The surface covered by the binder was a strand of mostly greasy residues broken by an aspartate, bordered by a loop with two neighboring acidic residues and by part of a helix. It belongs to RNA exonuclease 4-like from the sea squirt *Ciona intestinalis*, and the sequence used may be a single domain of that protein. Every structure and every binding effect described here was computed, not measured.

Target sequence: MVYALDCEMVECLYSINSLARCSVVDYWGSVVLDLYVKQTSEVTDYRTKYSGIQPKHVMSDESISFKQAQSQVLNLLKNKIVIGHSLFFDTRALKINLPTEQTVDISKLSLVMEKMNNLGYRTEHTFSLKKLARHLLNRKIQTHTHCSVEDATATMDIFKSVSDSWFTENQPLFKDYLSGAYFDDRYWPPHVDNNP

Starting design, a nanobody: QVQLVESGGGLVQAGGSLRLSCAASRRGAIIYAMAWFRQAPGKEREFVAKIWLLVDFTTYGDSVKGRFTISRDKGKNTVYLQMDSLKPEDTAVYYCAAGARVRGSGYYDYYTYWGQGTQVTVSS

Folding the sequences together gives this model.
Amino acid sequence: MVYALDCEMVECLYSINSLARCSVVDYWGSVVLDLYVKQTSEVTDYRTKYSGIQPKHVMSDESISFKQAQSQVLNLLKNKIVIGHSLFFDTRALKINLPTEQTVDISKLSLVMEKMNNLGYRTEHTFSLKKLARHLLNRKIQTHTHCSVEDATATMDIFKSVSDSWFTENQPLFKDYLSGAYFDDRYWPPHVDNNP
Amino acid sequence: QVQLVESGGGLVQAGGSLRLSCAASRRGAIIYAMAWFRQAPGKEREFVAKIWLLVDFTTYGDSVKGRFTISRDKGKNTVYLQMDSLKPEDTAVYYCAAGARVRGSGYYDYYTYWGQGTQVTVSS
């Protein structure tokens, strides 16, 4: 099973990047989890313009403790391929460690970089998710604020644009993770709708 | 799209039990979570319980934790709310809600679809 992970963070008195939302989508674009996280110390900056987080989200009775969110995400991701963009920031906010051989960071993936380079785009660092979505998916994302569901969905769709090549290069190592129907796009359209 | 129909409401004595059902019909939408909310007259709508359908993860509002259980029938598009040890404070209209993928690229709305509600009345 392959999952895409994205998180949103707020600034608290004793934590610059406190986990406030964590979203996981599957290979078919279904939302597996989308969790808002209660804050244990004073929020000094919700960063709403970028995070999309408002006080109501983390103060709601629907929000859950950090321990519960961490436990659910760890259990879900155990022995899975995890796709992310700049994934280090998400795993740090979750205070988890994922083995590098089970992670795919599309901000560093050579297959993704090659596609961007072939279109004439270059960078010394990483391409933003917004740029990758724009040029590889013809999709405008983050048009108002960031949403971790939208971002995880775009992350998965960018991975799917190179997944055949990635699977070929990695199948001997990851065959037990990559077997079965989740490379079959019957459940989801073969191209991603760029405009609702 | 998605149509939600609640059933199972009624009148029950304090300490009793009641089971609500929410049947979902869908065309072209993927339902990833279903939840129960409730609203008593003159009060704000209150979260009761939620289930994430792909992983069976459940969460509960503080006022019902330990007394209510949300579950689903994998063979049917139906979610249940088992309500035990009922109190007069549980009197409300109970609404079923579904989180579904919104068509198109953009913004997710958690609870796009709502049922019409079913009345639960708990007498002393």

In the starting model, CDR2 of the binder covered the strand. Its Trp52 packed on target Leu33, Asp34 and Leu35, its Leu54 on Val32, and its Phe57 on Leu33, Leu35, Ile64 and Gln72. Binder Lys50 formed a salt bridge with target Glu62. From CDR3, Arg101 hydrogen-bonded to the backbone of target Gly29, Tyr108 packed on Val31 and Val149, and Tyr111 both packed on and hydrogen-bonded to Glu62. This design was the first running best.

## Round 1: positions 54, 105 and 111

Benchmarked against the running best, the Leu54 to Val, Ser105 to Lys and Tyr111 to Asn variant was predicted to rank far lower for binding. Leu54 had packed on target Val32 and Tyr111 had held Glu62, while Ser105 had no steady partner. The model could not place the variant reliably, so its new contacts are unknown. One likely factor is that Asn lacks tyrosine's combination of aromatic ring and hydroxyl. The starting design was retained.

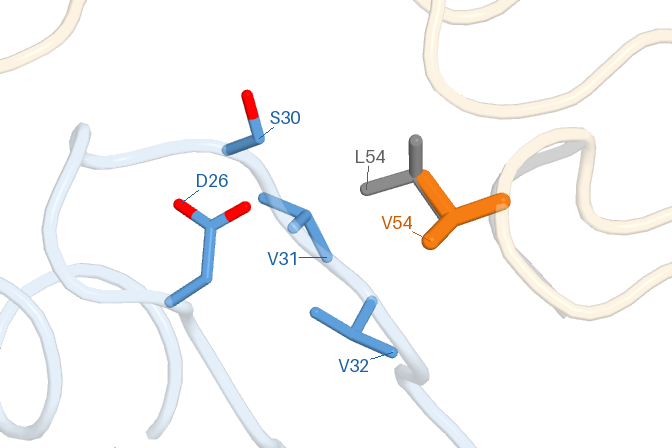
Leu54 to Val near target Asp26, Ser30, Val31 and Val32, with the old side chain gray, the new one orange and target residues blue. Each close-up shows one of several predicted models, with close polar atoms joined by dashes; the text goes by what most predictions agree on, which may be fewer bonds.

## Round 2: positions 52, 105 and 108

The computed grip of the Trp52 to Ser, Ser105 to Ile and Tyr108 to Gln variant on the target loosened greatly. In CDR2, Trp52 had covered Leu33, Asp34 and Leu35; in CDR3, Tyr108 had packed on Val31 and Val149. Again no trustworthy placement emerged. Small, polar Ser probably could not replace the broad greasy surface of Trp, although the three substitutions were not separated. The running best did not change.

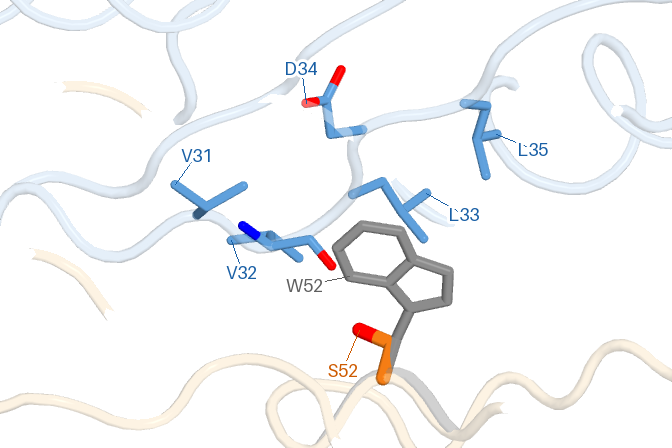
Trp52 to Ser, laid onto the earlier pose beside target Val31, Val32, Leu33, Asp34 and Leu35.

## Round 3: positions 50, 57 and 101

For binding to the target, Lys50 to Gly, Phe57 to Ile and Arg101 to Leu were together predicted to be severely harmful. Lys50 had paired with target Glu62, Phe57 had packed across Leu33, Leu35, Ile64 and Gln72, and Arg101 had hydrogen-bonded to the backbone of Gly29. The variant's own contacts could not be read with confidence. Gly has no charge to offer Glu62, which may have contributed. The starting design stayed in place.

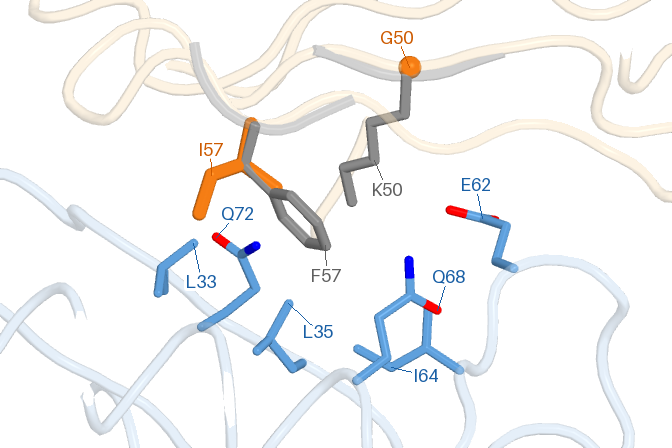
Lys50 to Gly and Phe57 to Ile, laid onto the earlier pose near target residues including Leu33, Leu35, Glu62, Ile64 and Gln72.

## Round 4: positions 106, 108 and 111

Gly106 to Ala, Tyr108 to Leu and Tyr111 to His together made predicted binding much weaker. All three positions lie in CDR3. Gly106 had only brushed target Glu150, whereas Tyr108 had packed on Val31 and Val149, and Tyr111 had engaged Glu62. The modelled complex was too uncertain to show what replaced them. Leu is greasy but not aromatic, so it may have been a poor substitute for Tyr108. The variant was set aside.

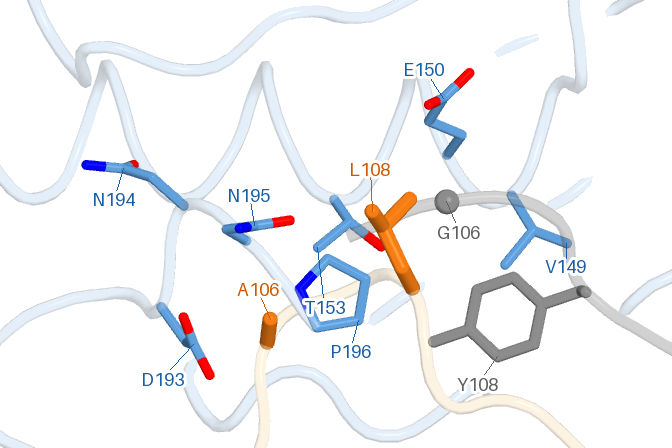
Gly106 to Ala and Tyr108 to Leu, laid onto the earlier pose near target residues including Val149, Glu150 and Thr153.

## Round 5: positions 105 and 106

Benchmarked against the running best, the Ser105 to Arg and Gly106 to Leu variant was predicted to rank far lower for binding. Neither original residue had done much at the interface: Ser105 had no lasting contact, and Gly106 only grazed target Glu150. With no dependable model of the variant, the contacts do not explain so large a drop. The running best was still the starting design.

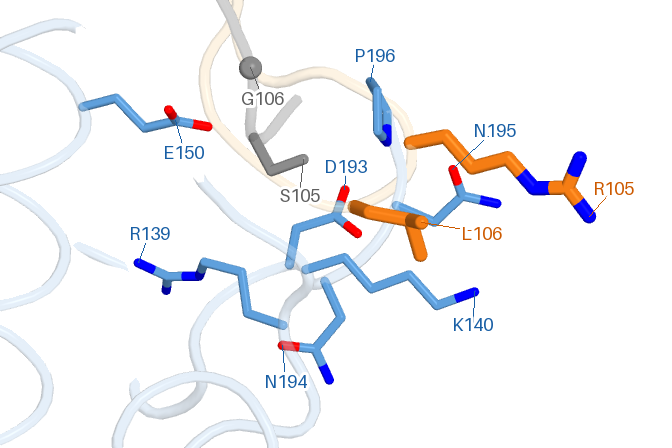
Ser105 to Arg and Gly106 to Leu, laid onto the earlier pose near target residues including Arg139, Lys140, Glu150 and Asp193.

## Round 6: positions 106, 110 and 111

The computed grip of the Gly106 to Ile, Tyr110 to Val and Tyr111 to Trp variant on the target loosened greatly. Tyr110 had hydrogen-bonded to the backbone of target Asp34 and packed on Asp34 and Tyr36; Tyr111 had packed on and hydrogen-bonded to Glu62. How the new side chains would sit remained unresolved. Trp keeps an aromatic surface but lacks tyrosine's hydroxyl, a possible reason for part of the loss. Nothing was carried forward.

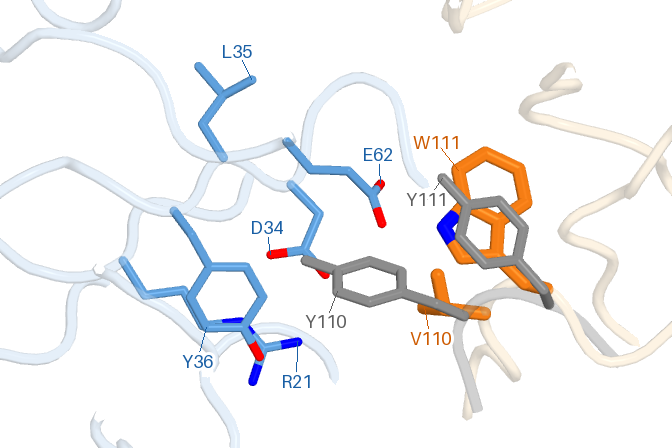
Tyr110 to Val and Tyr111 to Trp, laid onto the earlier pose near target Arg21, Asp34, Leu35, Tyr36 and Glu62.

## Round 7: positions 54 and 57

For binding to the target, Leu54 to Arg and Phe57 to Val were together predicted to be severely harmful. Both belong to CDR2, where Leu54 had packed on Val32 and Phe57 had spanned Leu33, Leu35, Ile64 and Gln72. The prediction gave no firm view of the altered loop. Val is smaller than Phe and has no ring, so it probably covered less of that greasy patch. The starting design remained the running best.

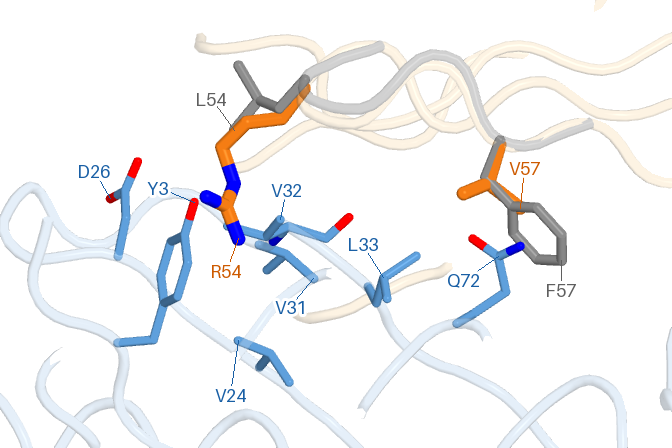
Leu54 to Arg and Phe57 to Val, laid onto the earlier pose near target residues including Asp26, Val32, Leu33 and Gln72.

## Round 8: positions 57, 59 and 110

Phe57 to Gln, Thr59 to His and Tyr110 to His together made predicted binding much weaker. Phe57 had again been the main greasy contact, Thr59 had only skimmed target Ile64, and Tyr110 had engaged Asp34 and Tyr36. The variant's contacts could not be modelled securely. Polar Gln was presumably a poor match for the greasy residues under Phe57. The substitutions were dropped.

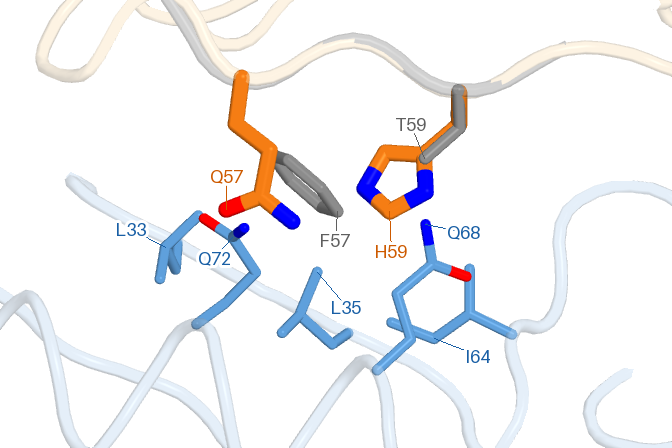
Phe57 to Gln and Thr59 to His, laid onto the earlier pose near target Leu33, Leu35, Ile64, Gln68 and Gln72.

## Round 9: positions 32 and 103

Benchmarked against the running best, the Tyr32 to Ser and Arg103 to Lys variant was predicted to rank far lower for binding. Tyr32, in CDR1, had packed on target Val31; Arg103, in CDR3, had made only a fleeting contact with Pro196. The model left the variant's position uncertain. Ser lacks the aromatic surface that Tyr32 had placed on Val31, a plausible contributor. The starting design was kept.

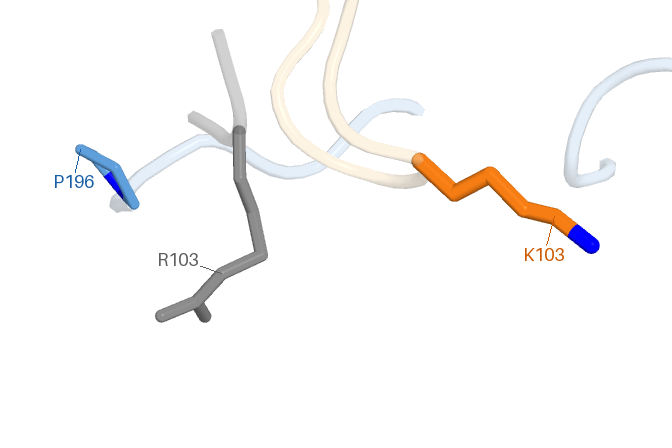
Arg103 to Lys, laid onto the earlier pose beside target Pro196.

## Round 10: positions 101, 103 and 105

The computed grip of the Arg101 to Phe, Arg103 to Gly and Ser105 to Glu variant on the target loosened greatly. Of these CDR3 residues, only Arg101 had made a firm contact, its hydrogen bond to the backbone of target Gly29. No reliable new arrangement was available for comparison. Phe cannot make a side-chain hydrogen bond, which may explain some of the loss. The running best was unaltered.

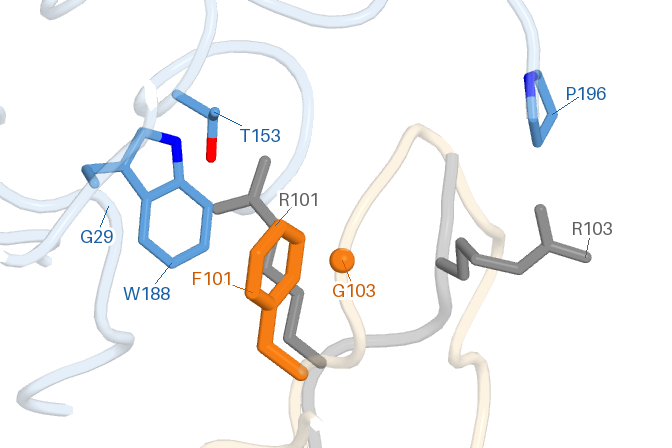
Arg101 to Phe and Arg103 to Gly, laid onto the earlier pose near target Gly29, Thr153, Trp188 and Pro196.

## Round 11: positions 101, 105 and 110

For binding to the target, Arg101 to Gln, Ser105 to Asn and Tyr110 to Gly were together predicted to be beneficial. Gln101 hydrogen-bonded to the backbone of target Gly29 and Val31 and packed on Ser30 and Val31. Asn105 found no steady partner, and Gly110 gave up the contacts of Tyr110 with Asp34 and Tyr36. The pose also moved: Tyr107 gained a hydrogen bond to Asp34 and packing on Val149, Asp109 gained a salt bridge with Arg21, and Tyr108 left Val31 and Val149. Polar Gln probably suited the exposed backbone, but the gain cannot be assigned to it alone. All three substitutions entered the running best.

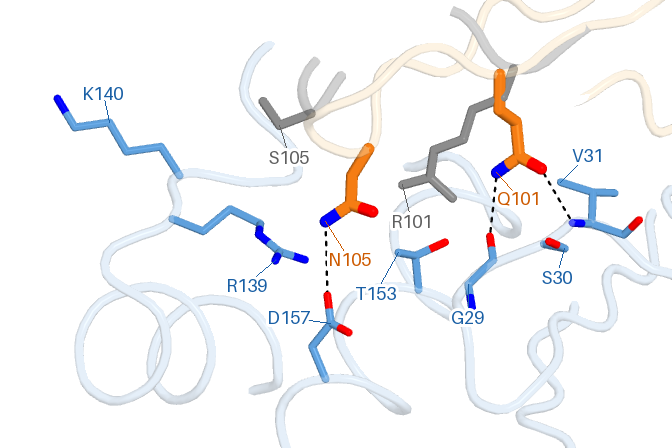
Arg101 to Gln and Ser105 to Asn near target residues including Gly29, Ser30, Val31 and Arg139.

## Round 12: positions 57 and 107

Phe57 to Leu and Tyr107 to Glu together made predicted binding much weaker. Phe57 still packed on Leu33, Leu35, Ile64 and Gln72 in the running best, while Tyr107 hydrogen-bonded to target Arg21 and Asp34 and packed on Val31, Cys147 and Val149. The replacement contacts could not be established. Charged Glu was probably ill-suited to the greasy part of Tyr107's surroundings. The design from Round 11 was retained.

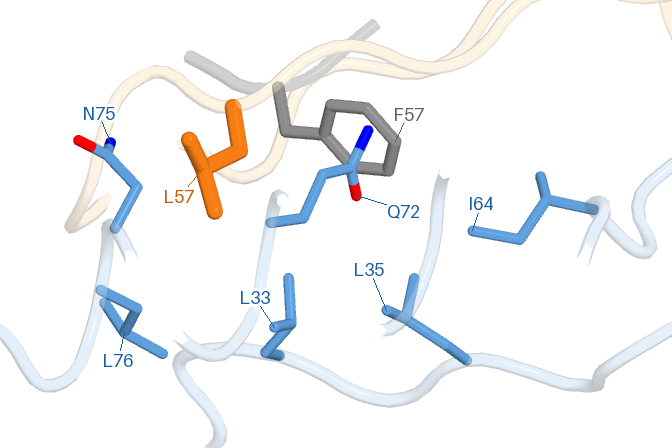
Phe57 to Leu near target Leu33, Leu35, Ile64, Gln72, Asn75 and Leu76.

## Round 13: positions 28, 101 and 106

Benchmarked against the running best, the Gly28 to Asp, Gln101 to Arg and Gly106 to Asn variant was predicted to rank higher for binding. Asp28, in CDR1, and Asn106, in CDR3, made no steady contacts. Arg101 had only light contact with target Gly29, Ser30 and Thr153, in place of the firmer hold of Gln101. The pose shifted again, costing Tyr107 its hydrogen bond to Asp34 and packing on Val149, and Asp109 its salt bridge with Arg21. The listed contacts therefore do not explain the improvement. All three substitutions were carried forward.

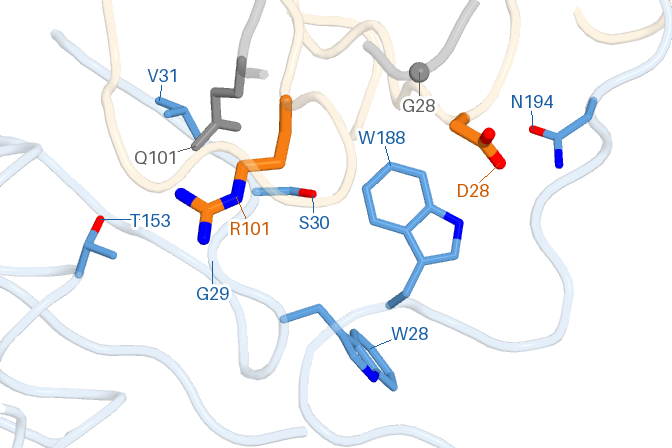
Gly28 to Asp and Gln101 to Arg near target residues including Gly29, Ser30, Thr153 and Trp188.

## Round 14: positions 54 and 110

The computed grip of the Leu54 to Gln and Gly110 to Leu variant on the target tightened. Gln54 kept the packing on Val32 and added hydrogen bonds to target Asp26 and Ser30. Leu110 came only lightly near Glu62, and Tyr108 gained packing on Asp34. The polar end of Gln likely helped by meeting polar neighbors that Leu could not, though Leu110 arrived at the same time. Both substitutions joined the running best.

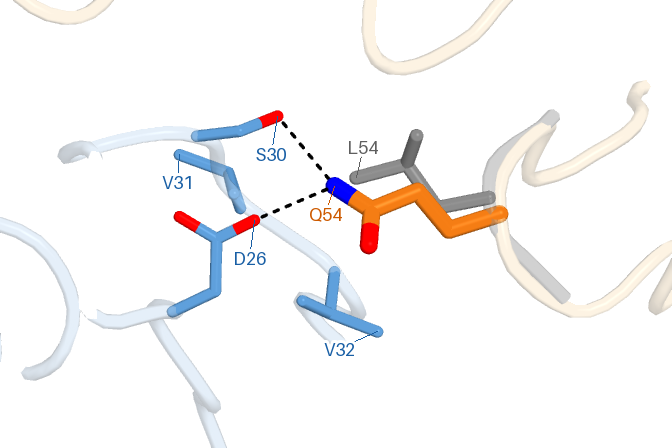
Leu54 to Gln near target Asp26, Ser30, Val31 and Val32.

## Round 15: positions 52, 54 and 106

For binding to the target, Trp52 to Tyr, Gln54 to Leu and Asn106 to Gly were together predicted to be severely harmful. Tyr52 still packed on Leu33, Asp34 and Leu35, and it hydrogen-bonded to the backbone of Asp34. Leu54 kept Val32 but lost the hydrogen bonds to Asp26 and Ser30. Position 106 made only glancing contact before and after. Elsewhere, Arg103 exchanged packing on Trp188 for a salt bridge with Asp193, and Tyr108 lost its hydrogen bond to Asp34. Losing the polar contacts of Gln54 may have contributed, but the mixed changes do not account for the size of the drop. The Round 14 design was kept.

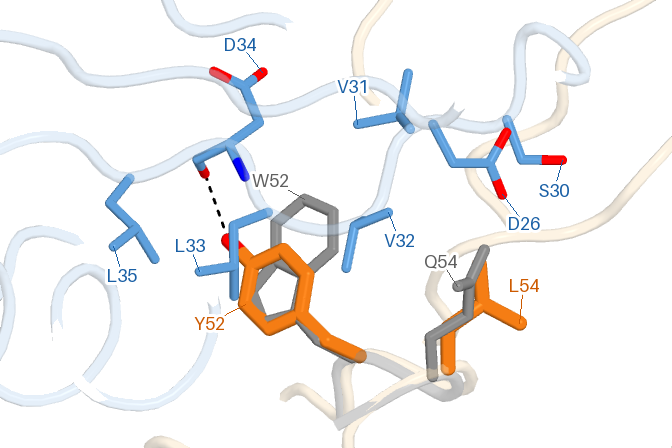
Trp52 to Tyr and Gln54 to Leu near target Asp26, Ser30, Val31, Val32, Leu33, Asp34 and Leu35.

## The overall best design

The Round 14 design was the overall best, and was predicted to bind far better than the start. It differed by Gly28 to Asp, Leu54 to Gln, Ser105 to Asn, Gly106 to Asn and Tyr110 to Leu; position 101 had returned to Arg.

Final design: QVQLVESGGGLVQAGGSLRLSCAASRRDAIIYAMAWFRQAPGKEREFVAKIWLQVDFTTYGDSVKGRFTISRDKGKNTVYLQMDSLKPEDTAVYYCAAGARVRGNNYYDLYTYWGQGTQVTVSS

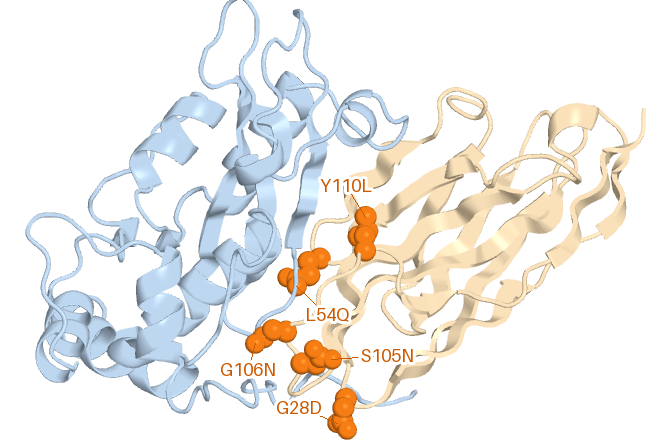
The whole final complex, with the target pale blue, the binder pale orange and the side chains that differ from the start shown as orange spheres.

## What this target wants from a binder

The predictions favored a broad aromatic surface over the target's greasy strand. Trp52 and Phe57 supplied it, and every replacement tried at either position accompanied a large predicted loss, though always alongside other substitutions. Tyr32 and Tyr108 offered similar aromatic packing around Val31, and their replacements fared no better.

Around this greasy center, the predictions favored matched polar contacts. Lys50 suited acidic Glu62, which Tyr111 also engaged. At position 54, Gln could pack on Val32 while hydrogen-bonding to Asp26 and Ser30. At position 101, Arg and Gln both appeared in improved designs, whereas greasy Leu and Phe appeared only in weakened ones.

Position 110 seemed more flexible, since Gly and Leu both appeared in improved designs. Asn at 105 and 106 also accompanied gains, but without steady contacts to explain them. The predictions advised against shrinking the aromatic residues, removing the charge of Lys50 or placing a purely greasy side chain at position 101. Because the substitutions were always made in groups, each of these lessons remains an inference, not an isolated effect.